The target is a bacterial HPr domain-containing protein, with the sequence: MEIRQREMVIANRFGLHGRTSAILVETARKFEAEIKLVKDDMEADCKSILDVMSMACTKGTPVSIKASGPDAEEALAALAGLIAEGFGEQ

The starting binder is a nanobody (VHH), with the sequence: QVQLQESGGGLVQPGGSLRLSCAASGFTSNTLSMSWVRQAPGEGREWVSSIFWLGGTKMYADSVKGRFTIARDNVKNTLYLLMDSLKSDDTAVYYCARLELLSPDRSWGQGTQVTVSS

Backbone model:
């Protein structure tokens, strides 16, 4: 099983909150891959709104996205791009 | 409804170049990104490149970095993939895909064949 991983930093002003967490979760749900958001030693299922919101990721938080499955690279690219563009927020 | 039509595929020798186009009709402002995905015979789909619509962020698979360039033309509503230094491993049907938040799945074109052979 091949795990694809990408490290990044949360860039938008308010980080992962209700709306941006929902965008991340809905995007992750379009893919078959298992996708995890990693902060420190904690992992959140990117398909679970409760998991993602519980991570309390703010601007400047270093995170990692891990994906595994048949479309893992596509999923990773989609989520990494959302984070890089700050979910369309400042 | 978004409709996507790929073109520009063909037969090329190793080391050659091609430019793929994807014409989008019905395009809307709620697009998050557009992507190129390829599939070789008997294999699964392989993500190639994406461009995000708001900020223009471009992303590439490791296997194509430095050789392929993704671009868009907002006036023509067209996505491009410029492929240089082609290798036999690049042989595949190339599809464009559109990701938008509110749809349950991505929109896909019908594909264009790229064949790299001596």
């Amino acid at each position: 099983m091949e795990i694809r991983q990408r490290e990044m930093v949360i860039a938008n002003r308010f980080g992962l909150h209700g709306r941006t967490s929902a965008i991340l979760v809905e995007t992750a749900r379009k893919f078959e891959a298992e996708i995890k958001l990693v902060k420190d030693d904690m992992e959140a299922d990117c398909k679970s709104i409760l998991d993602v919101m519980s991570m309390a990721c703010t601007k400047g938080t270093p995170v990692s996205i891990k994906a595994s499955g048949p479309d893992a690279e596509e999923a990773l690219a989609a989520l990494a791009g959302l984070i890089a563009e700050g979910f369309g927020e400042q | 409804q978004v409709q996507l039509q790929e073109s520009g595929g063909g037969l090329v020798q190793p080391g050659g170049s091609l430019r793929l186009s994807c014409a989008a009709s019905g395009f809307t402002s709620n697009t998050l990104s557009m992507s190129w995905v390829r599939q070789a015979p008997g294999e699964g789909r392989e993500w190639v490149s994406s461009i995000f619509w708001l900020g223009g962020t471009k992303m590439y698979a490791d296997s194509v970095k430095g050789r392929f360039t993704i671009a868009r033309d907002n006036v023509k509503n067209t996505l491009y993939l410029l492929m240089d230094s082609l290798k036999s491993d690049d042989t595949a049907v190339y599809y464009c895909a559109r990701l938008e938040l509110l749809s349950p799945d991505r929109s896909w074109g019908q594909g264009t064949q790229v064949t790299v052979s001596s």

The site is mainly helical, spanning target residues Ile23 to Phe31 and Glu73 to Glu85. It combines small and nonpolar residues with charged ones such as Lys30, Glu74 and Glu85. Numbering is sequential along each chain and follows no antibody scheme. All structures and binding outcomes here are computed rather than measured. Each variant is compared with its parent, the best design up to that point.

## Met59Tyr

Met59, in the binder's CDR2, rests against target Ala77 and Ala80. With tyrosine here, predicted binding is about the same, and methionine stays. The ring additionally reaches target Arg6 and Gly81, with hydrogen bonds to the backbone of Ala80 and Gly81. Lost CDR3 contacts with target Lys30 and Phe31 may offset these gains.

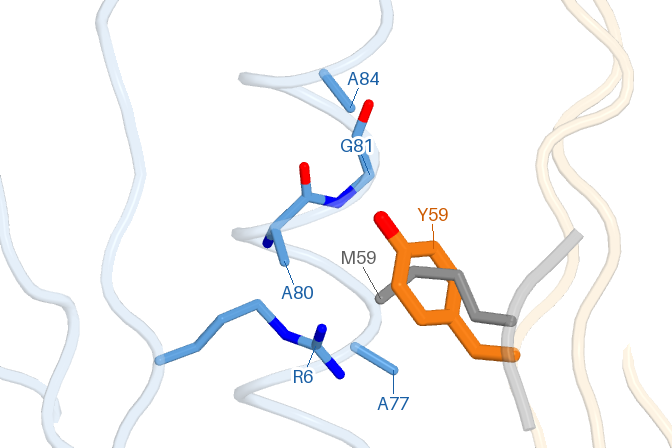
Met59Tyr, with the old side chain gray, the new one orange, and target Arg6, Ala77, Ala80, Gly81 and Ala84 blue. In every panel, a dashed line is a polar contact in that particular model; some don't hold up in repeat predictions, and the text doesn't count them.

## Ser33Tyr

Ser33, in CDR1, has no steady contact with the target. The tyrosine variant is a better predicted binder and becomes the parent. Tyr33 hydrogen-bonds to target Glu74 and lies against Ala78, while binder Ser35 also gains a hydrogen bond to Glu74. The longer side chain probably spans a gap that serine cannot.

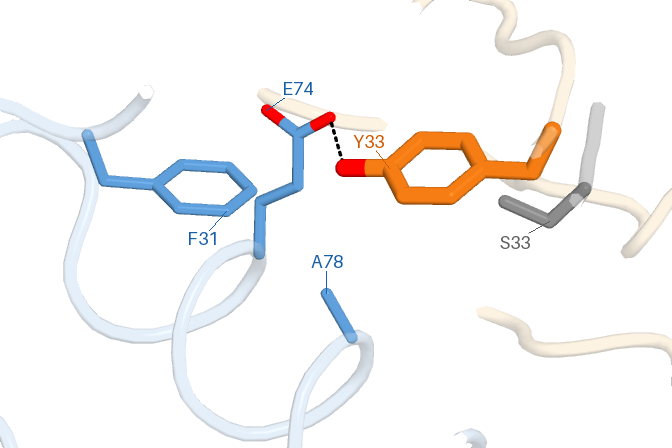
Ser33Tyr beside target Phe31, Glu74 and Ala78.

## Tyr33Glu

Glutamate replaces binder Tyr33, which contacts target Glu74 and Ala78. Predicted affinity falls sharply, and tyrosine is kept. No reliable binding arrangement emerges, plausibly because the change removes the ring and puts a negative charge next to Glu74.

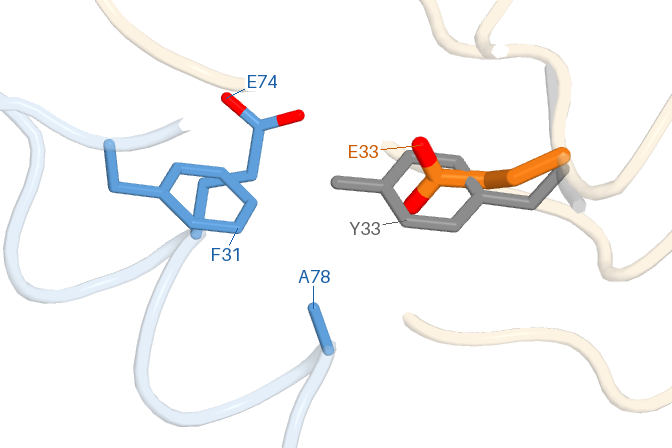
Tyr33Glu laid onto the parent's pose, near target Phe31, Glu74 and Ala78.

## Leu32Trp

Leu32, a CDR1 residue touching target Thr27, becomes tryptophan. Predicted binding is essentially unchanged, so leucine remains. Trp32 only grazes Thr27, suggesting that its extra bulk finds little target surface to cover.

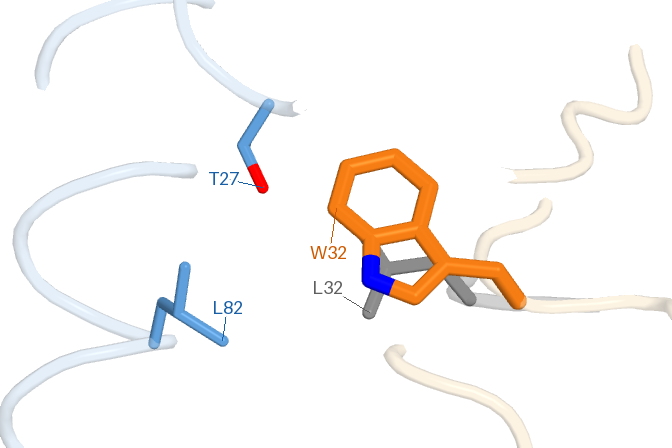
Leu32Trp with target Thr27 and Leu82.

## Tyr33Arg

Arginine takes the place of binder Tyr33, the partner of target Glu74 and Ala78. This variant is a far poorer predicted binder and is set aside. It cannot be placed on the target with confidence. A charge complementary to Glu74 is apparently no substitute for a rigid ring tipped with a hydroxyl.

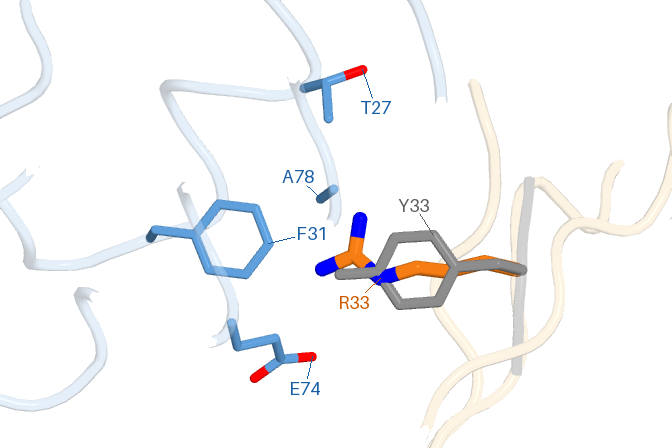
Tyr33Arg laid onto the parent's pose, near target Thr27, Phe31, Glu74 and Ala78.

## Pro104Asp

Pro104, in CDR3, lightly brushes target Lys30. Changing it to aspartate is expected neither to help nor to hurt, and the parent stands. Asp104 makes similarly marginal contact and forms no salt bridge with the lysine, which may be why its charge adds nothing.

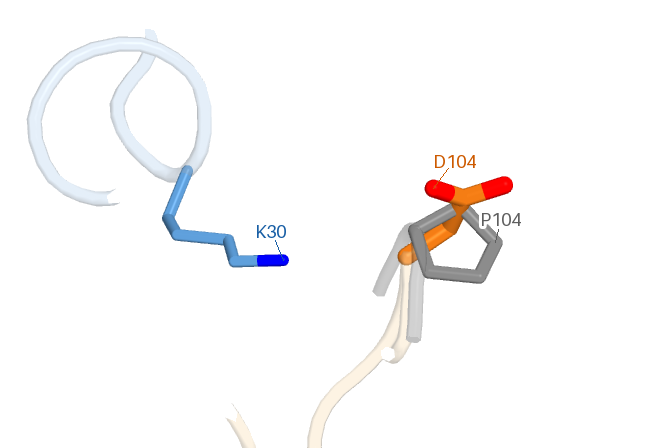
Pro104Asp next to target Lys30.

## Leu99Asp

Leu99, in CDR3, lies against target Lys30. With aspartate in its place, predicted binding is weaker, so leucine is retained. Asp99 does form a salt bridge with Lys30, but binder Tyr33 and Ser35 lose their hydrogen bonds to target Glu74. The ion pair seems not to repay the loss of those bonds and of leucine's nonpolar packing.

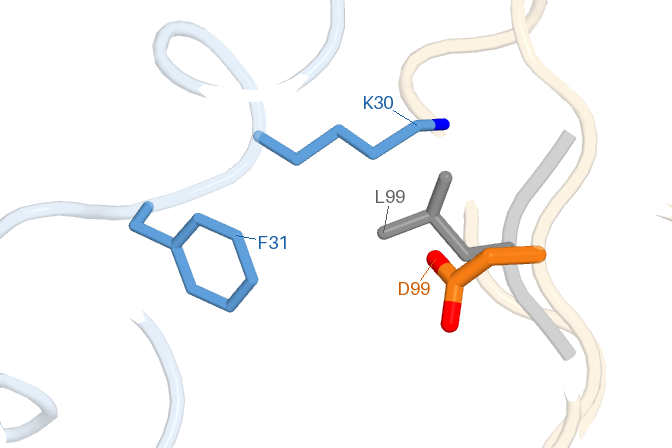
Leu99Asp with target Lys30 and Phe31.

## Phe52Met

Phe52, in CDR2, covers target Ala78, Gly81, Leu82 and Glu85. Predicted affinity rises with methionine, and the change is carried forward. Met52 keeps all these contacts except Ala78, and binder Tyr33 now also packs against target Glu74. A slimmer, flexible side chain may let neighboring residues settle more closely onto the helix.

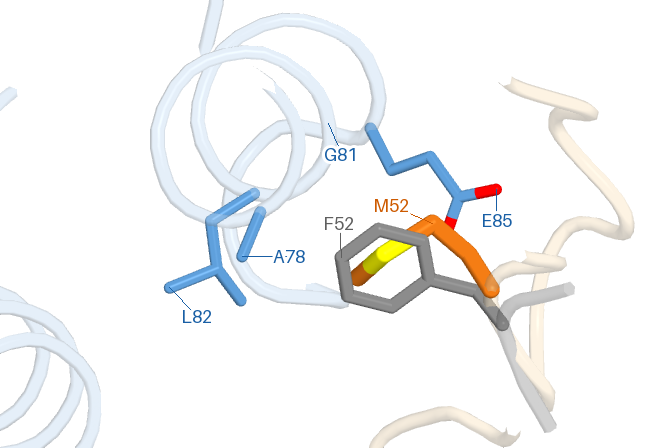
Phe52Met against target Ala78, Gly81, Leu82 and Glu85.

## Leu99Ile

Binder Leu99, which now touches target Lys30 and Phe31, is exchanged for its isomer isoleucine. Predicted binding is much weaker, and the change is dropped. The binder shifts its pose, leaving Ile99 against target Met53 and Ala56. Branching next to the backbone may fit the original arrangement poorly, even though size and hydrophobicity are conserved.

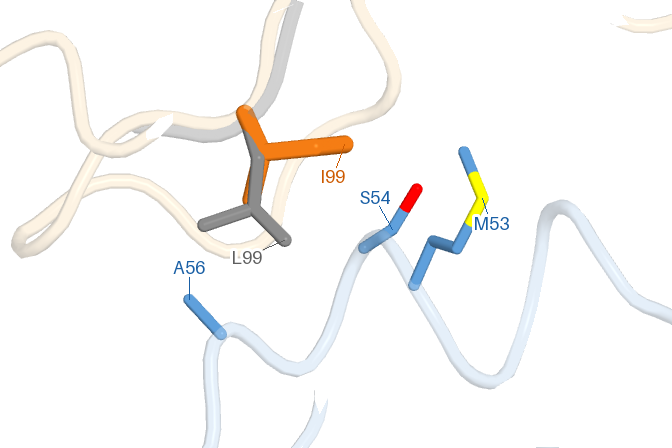
Leu99Ile, with the parent laid onto the new pose, near target Met53, Ser54 and Ala56.

## Met59Ile

Isoleucine replaces binder Met59, which sits against target Ala77. The result is a poorer predicted binder, so methionine stays. Ile59 still touches Ala77, but binder Leu99 loses contact with target Phe31. Since the larger tyrosine is tolerated in the starting design, branching near the backbone is a likelier cause than bulk.

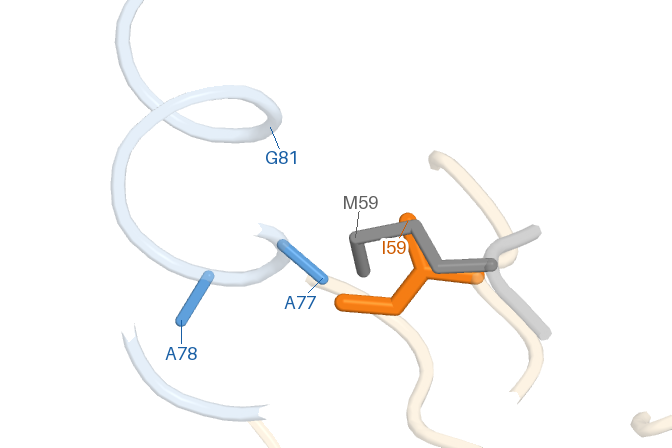
Met59Ile beside target Ala77, Ala78 and Gly81.

## Met52Asn

Binder Met52, in contact with target Gly81, Leu82 and Glu85, becomes asparagine. Predicted affinity holds roughly level, and the parent is unchanged. Asn52 touches only Glu85, and binder Gly56 loses its backbone hydrogen bond to that residue. New packing elsewhere may compensate, as binder Leu32 and Leu54 reach target Ile23, and Leu54 also meets target Phe87.

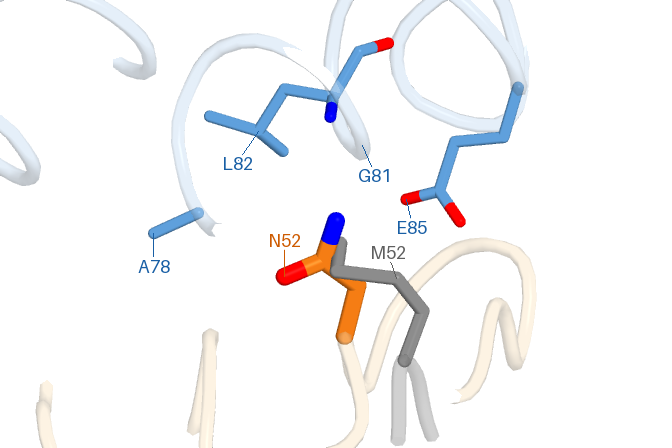
Met52Asn with target Ala78, Gly81, Leu82 and Glu85.

## Met52Arg

The same methionine, lying over target Gly81, Leu82 and Glu85, is changed to arginine. This is expected to hurt binding and is not adopted. Arg52 keeps those contacts and adds a salt bridge to Glu85, but binder Gly55, Gly56 and Thr57 all lose their backbone hydrogen bonds to it. The arginine appears to compete with its own loop for the carboxylate.

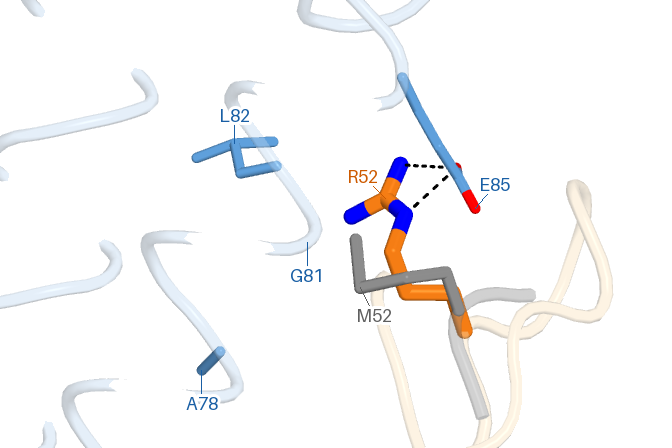
Met52Arg with target Ala78, Gly81, Leu82 and Glu85.

## Gly56His

Gly56, in CDR2, hydrogen-bonds to target Glu85 through its backbone. With histidine here, predicted binding is stronger, and this variant becomes the parent. His56 makes the same backbone bond and no new contact, so the contacts do not explain the gain.

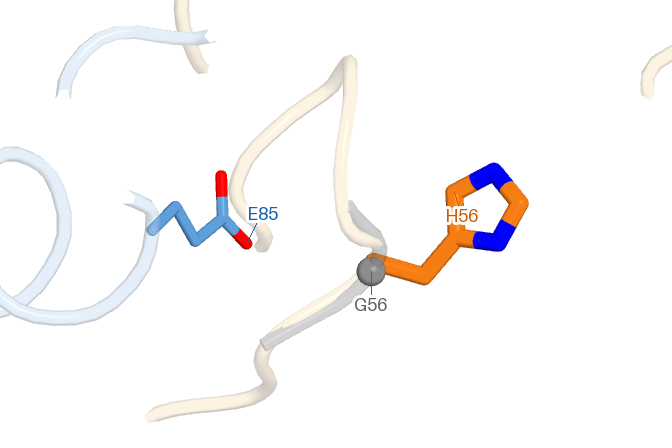
Gly56His next to target Glu85.

## Arg106Tyr

Arg106, in CDR3, leans on target Phe31 and forms a salt bridge with Glu74. Predicted affinity falls steeply with tyrosine, so arginine is kept. Tyr106 hydrogen-bonds to Glu74 but does not pack against Phe31. Binder Tyr33 loses its packing on both residues, and binder Ser35 its bond to Glu74. Arginine probably both balances the glutamate's charge and steadies the surrounding contacts.

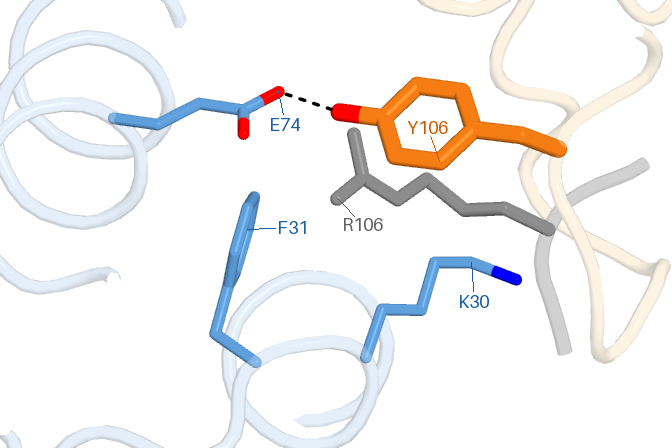
Arg106Tyr among target Lys30, Phe31 and Glu74.

## Ser50Arg

Ser50, in CDR2, makes only glancing contact with target Glu74. The arginine variant is a much poorer predicted binder and is discarded. It yields no dependable pose. Although its charge suits Glu74, the long side chain may have no room between the two proteins.

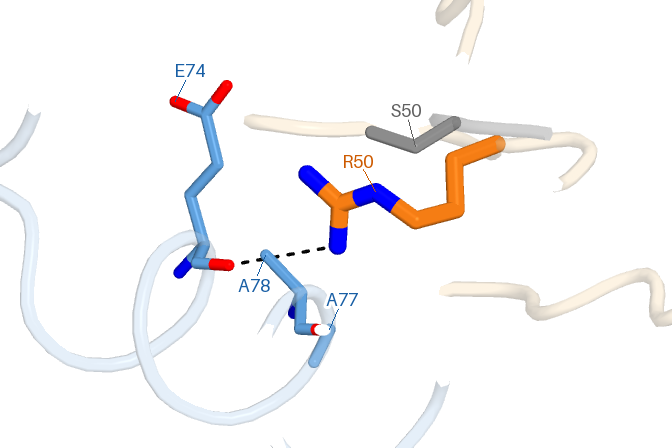
Ser50Arg laid onto the parent's pose, near target Glu74, Ala77 and Ala78.

## Tyr33Leu

Leucine replaces binder Tyr33, which in this parent touches target Phe31, Glu74 and Ala78 and hydrogen-bonds to Glu74. Predicted binding is weaker, and tyrosine stays. Leu33 scarcely reaches Ala78, and its side chain cannot form the hydrogen bond. Together with the serine, glutamate and arginine results, this suggests that the position benefits from tyrosine's combination of ring and hydroxyl.

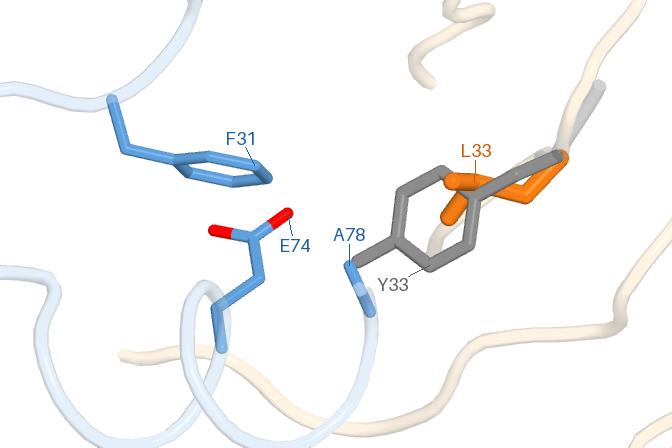
Tyr33Leu beside target Phe31, Glu74 and Ala78.

## Ser50Tyr

Binder Ser50, just within reach of target Glu74, becomes tyrosine. The change is expected to hurt greatly, and serine is retained. The modelled complex is too uncertain to assign contacts. Similar losses with two chemically different large residues point to limited space at this position.

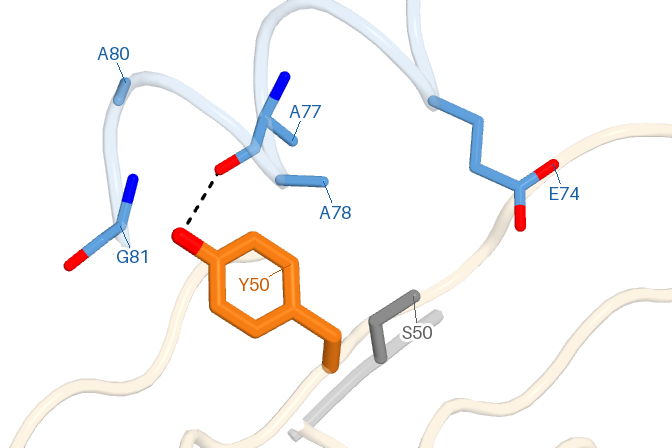
Ser50Tyr laid onto the parent's pose, near target Glu74, Ala77, Ala78, Ala80 and Gly81.

## Pro104Trp

Tryptophan is substituted for binder Pro104, which skims target Lys30. Predicted affinity falls by a wide margin, so proline remains. Trp104 contacts target Ile23, Glu26 and Lys30 and makes a backbone hydrogen bond to Lys30. However, binder Tyr33 and Leu99 both lose target Phe31, and Tyr33 no longer packs against target Glu74. Because aspartate is tolerated here, the likely problem is the large ring displacing the binder, rather than the loss of proline.

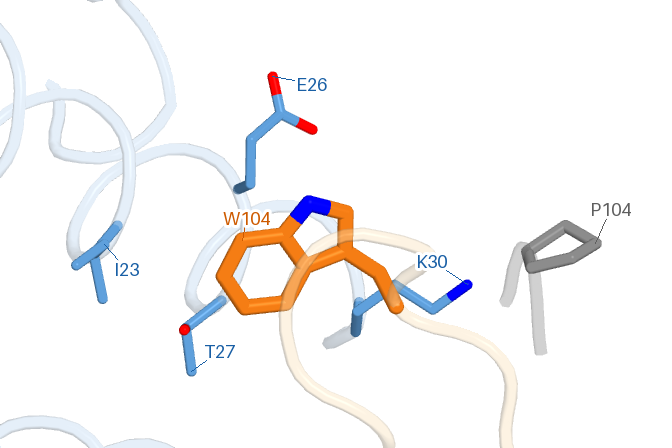
Pro104Trp, with the parent laid onto the new pose, near target Ile23, Glu26, Thr27 and Lys30.

## Gly55Arg

Gly55, whose backbone hydrogen-bonds to target Glu85 from CDR2, is changed to arginine. The variant is a poorer predicted binder and is not kept. Arg55 preserves the bond and adds packing against Glu85, while binder Tyr33 loses its packing against target Glu74. Glycine may permit a loop shape that seats the rest of the binder better.

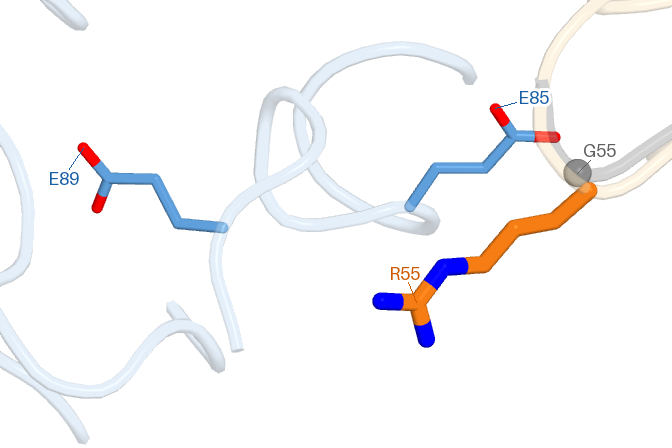
Gly55Arg with target Glu85 and Glu89.

## Final design and target preferences

The best design carries Ser33Tyr, Phe52Met and Gly56His. It is a far better predicted binder than the start, and its interface is modelled with confidence.

Its sequence is: QVQLQESGGGLVQPGGSLRLSCAASGFTSNTLYMSWVRQAPGEGREWVSSIMWLGHTKMYADSVKGRFTIARDNVKNTLYLLMDSLKSDDTAVYYCARLELLSPDRSWGQGTQVTVSS

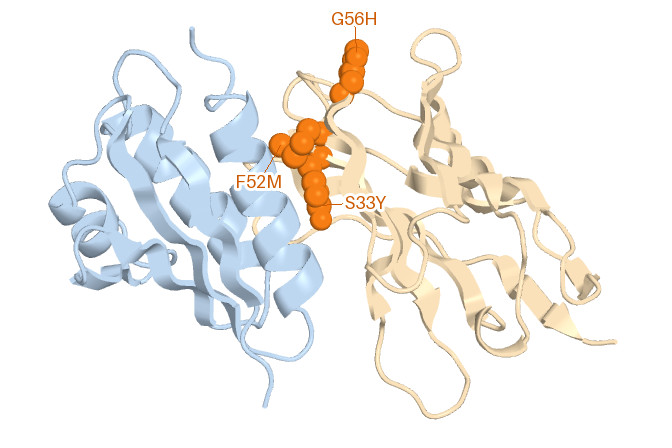
The final complex, with the target pale blue, the binder pale orange, and the side chains that differ from the start as orange spheres.

The predictions favor a binder that engages two target glutamates in different ways. Glu74 takes side-chain hydrogen bonds from binder Tyr33 and Ser35 and a salt bridge from Arg106, with the tyrosine and arginine also covering target Phe31. Glu85 is held by the backbone of binder Gly55, His56 and Thr57 and by the threonine's hydroxyl. In that loop, glycine is preferred to arginine at 55, and histidine to glycine at 56. Nearby position 52 suits a modest, uncharged side chain, either methionine or asparagine.

Around these anchors, the favored binder keeps Leu99 against target Lys30 and Phe31, methionine or tyrosine at 59 over target Ala77, and a small serine at 50. Binder Trp47, Asp62, Leu101 and Ser103 also contact the target, though no variant tests them.

The predictions argue against charged residues or leucine at binder position 33, bulk at 50 or 104, isoleucine at 59 or 99, and giving up the arginine at 106. They also disfavor salt bridges that come at the cost of existing hydrogen bonds, as with Asp99 and Arg52. An added contact is unlikely to improve predicted binding if it disturbs those around target Phe31, Glu74 and Glu85.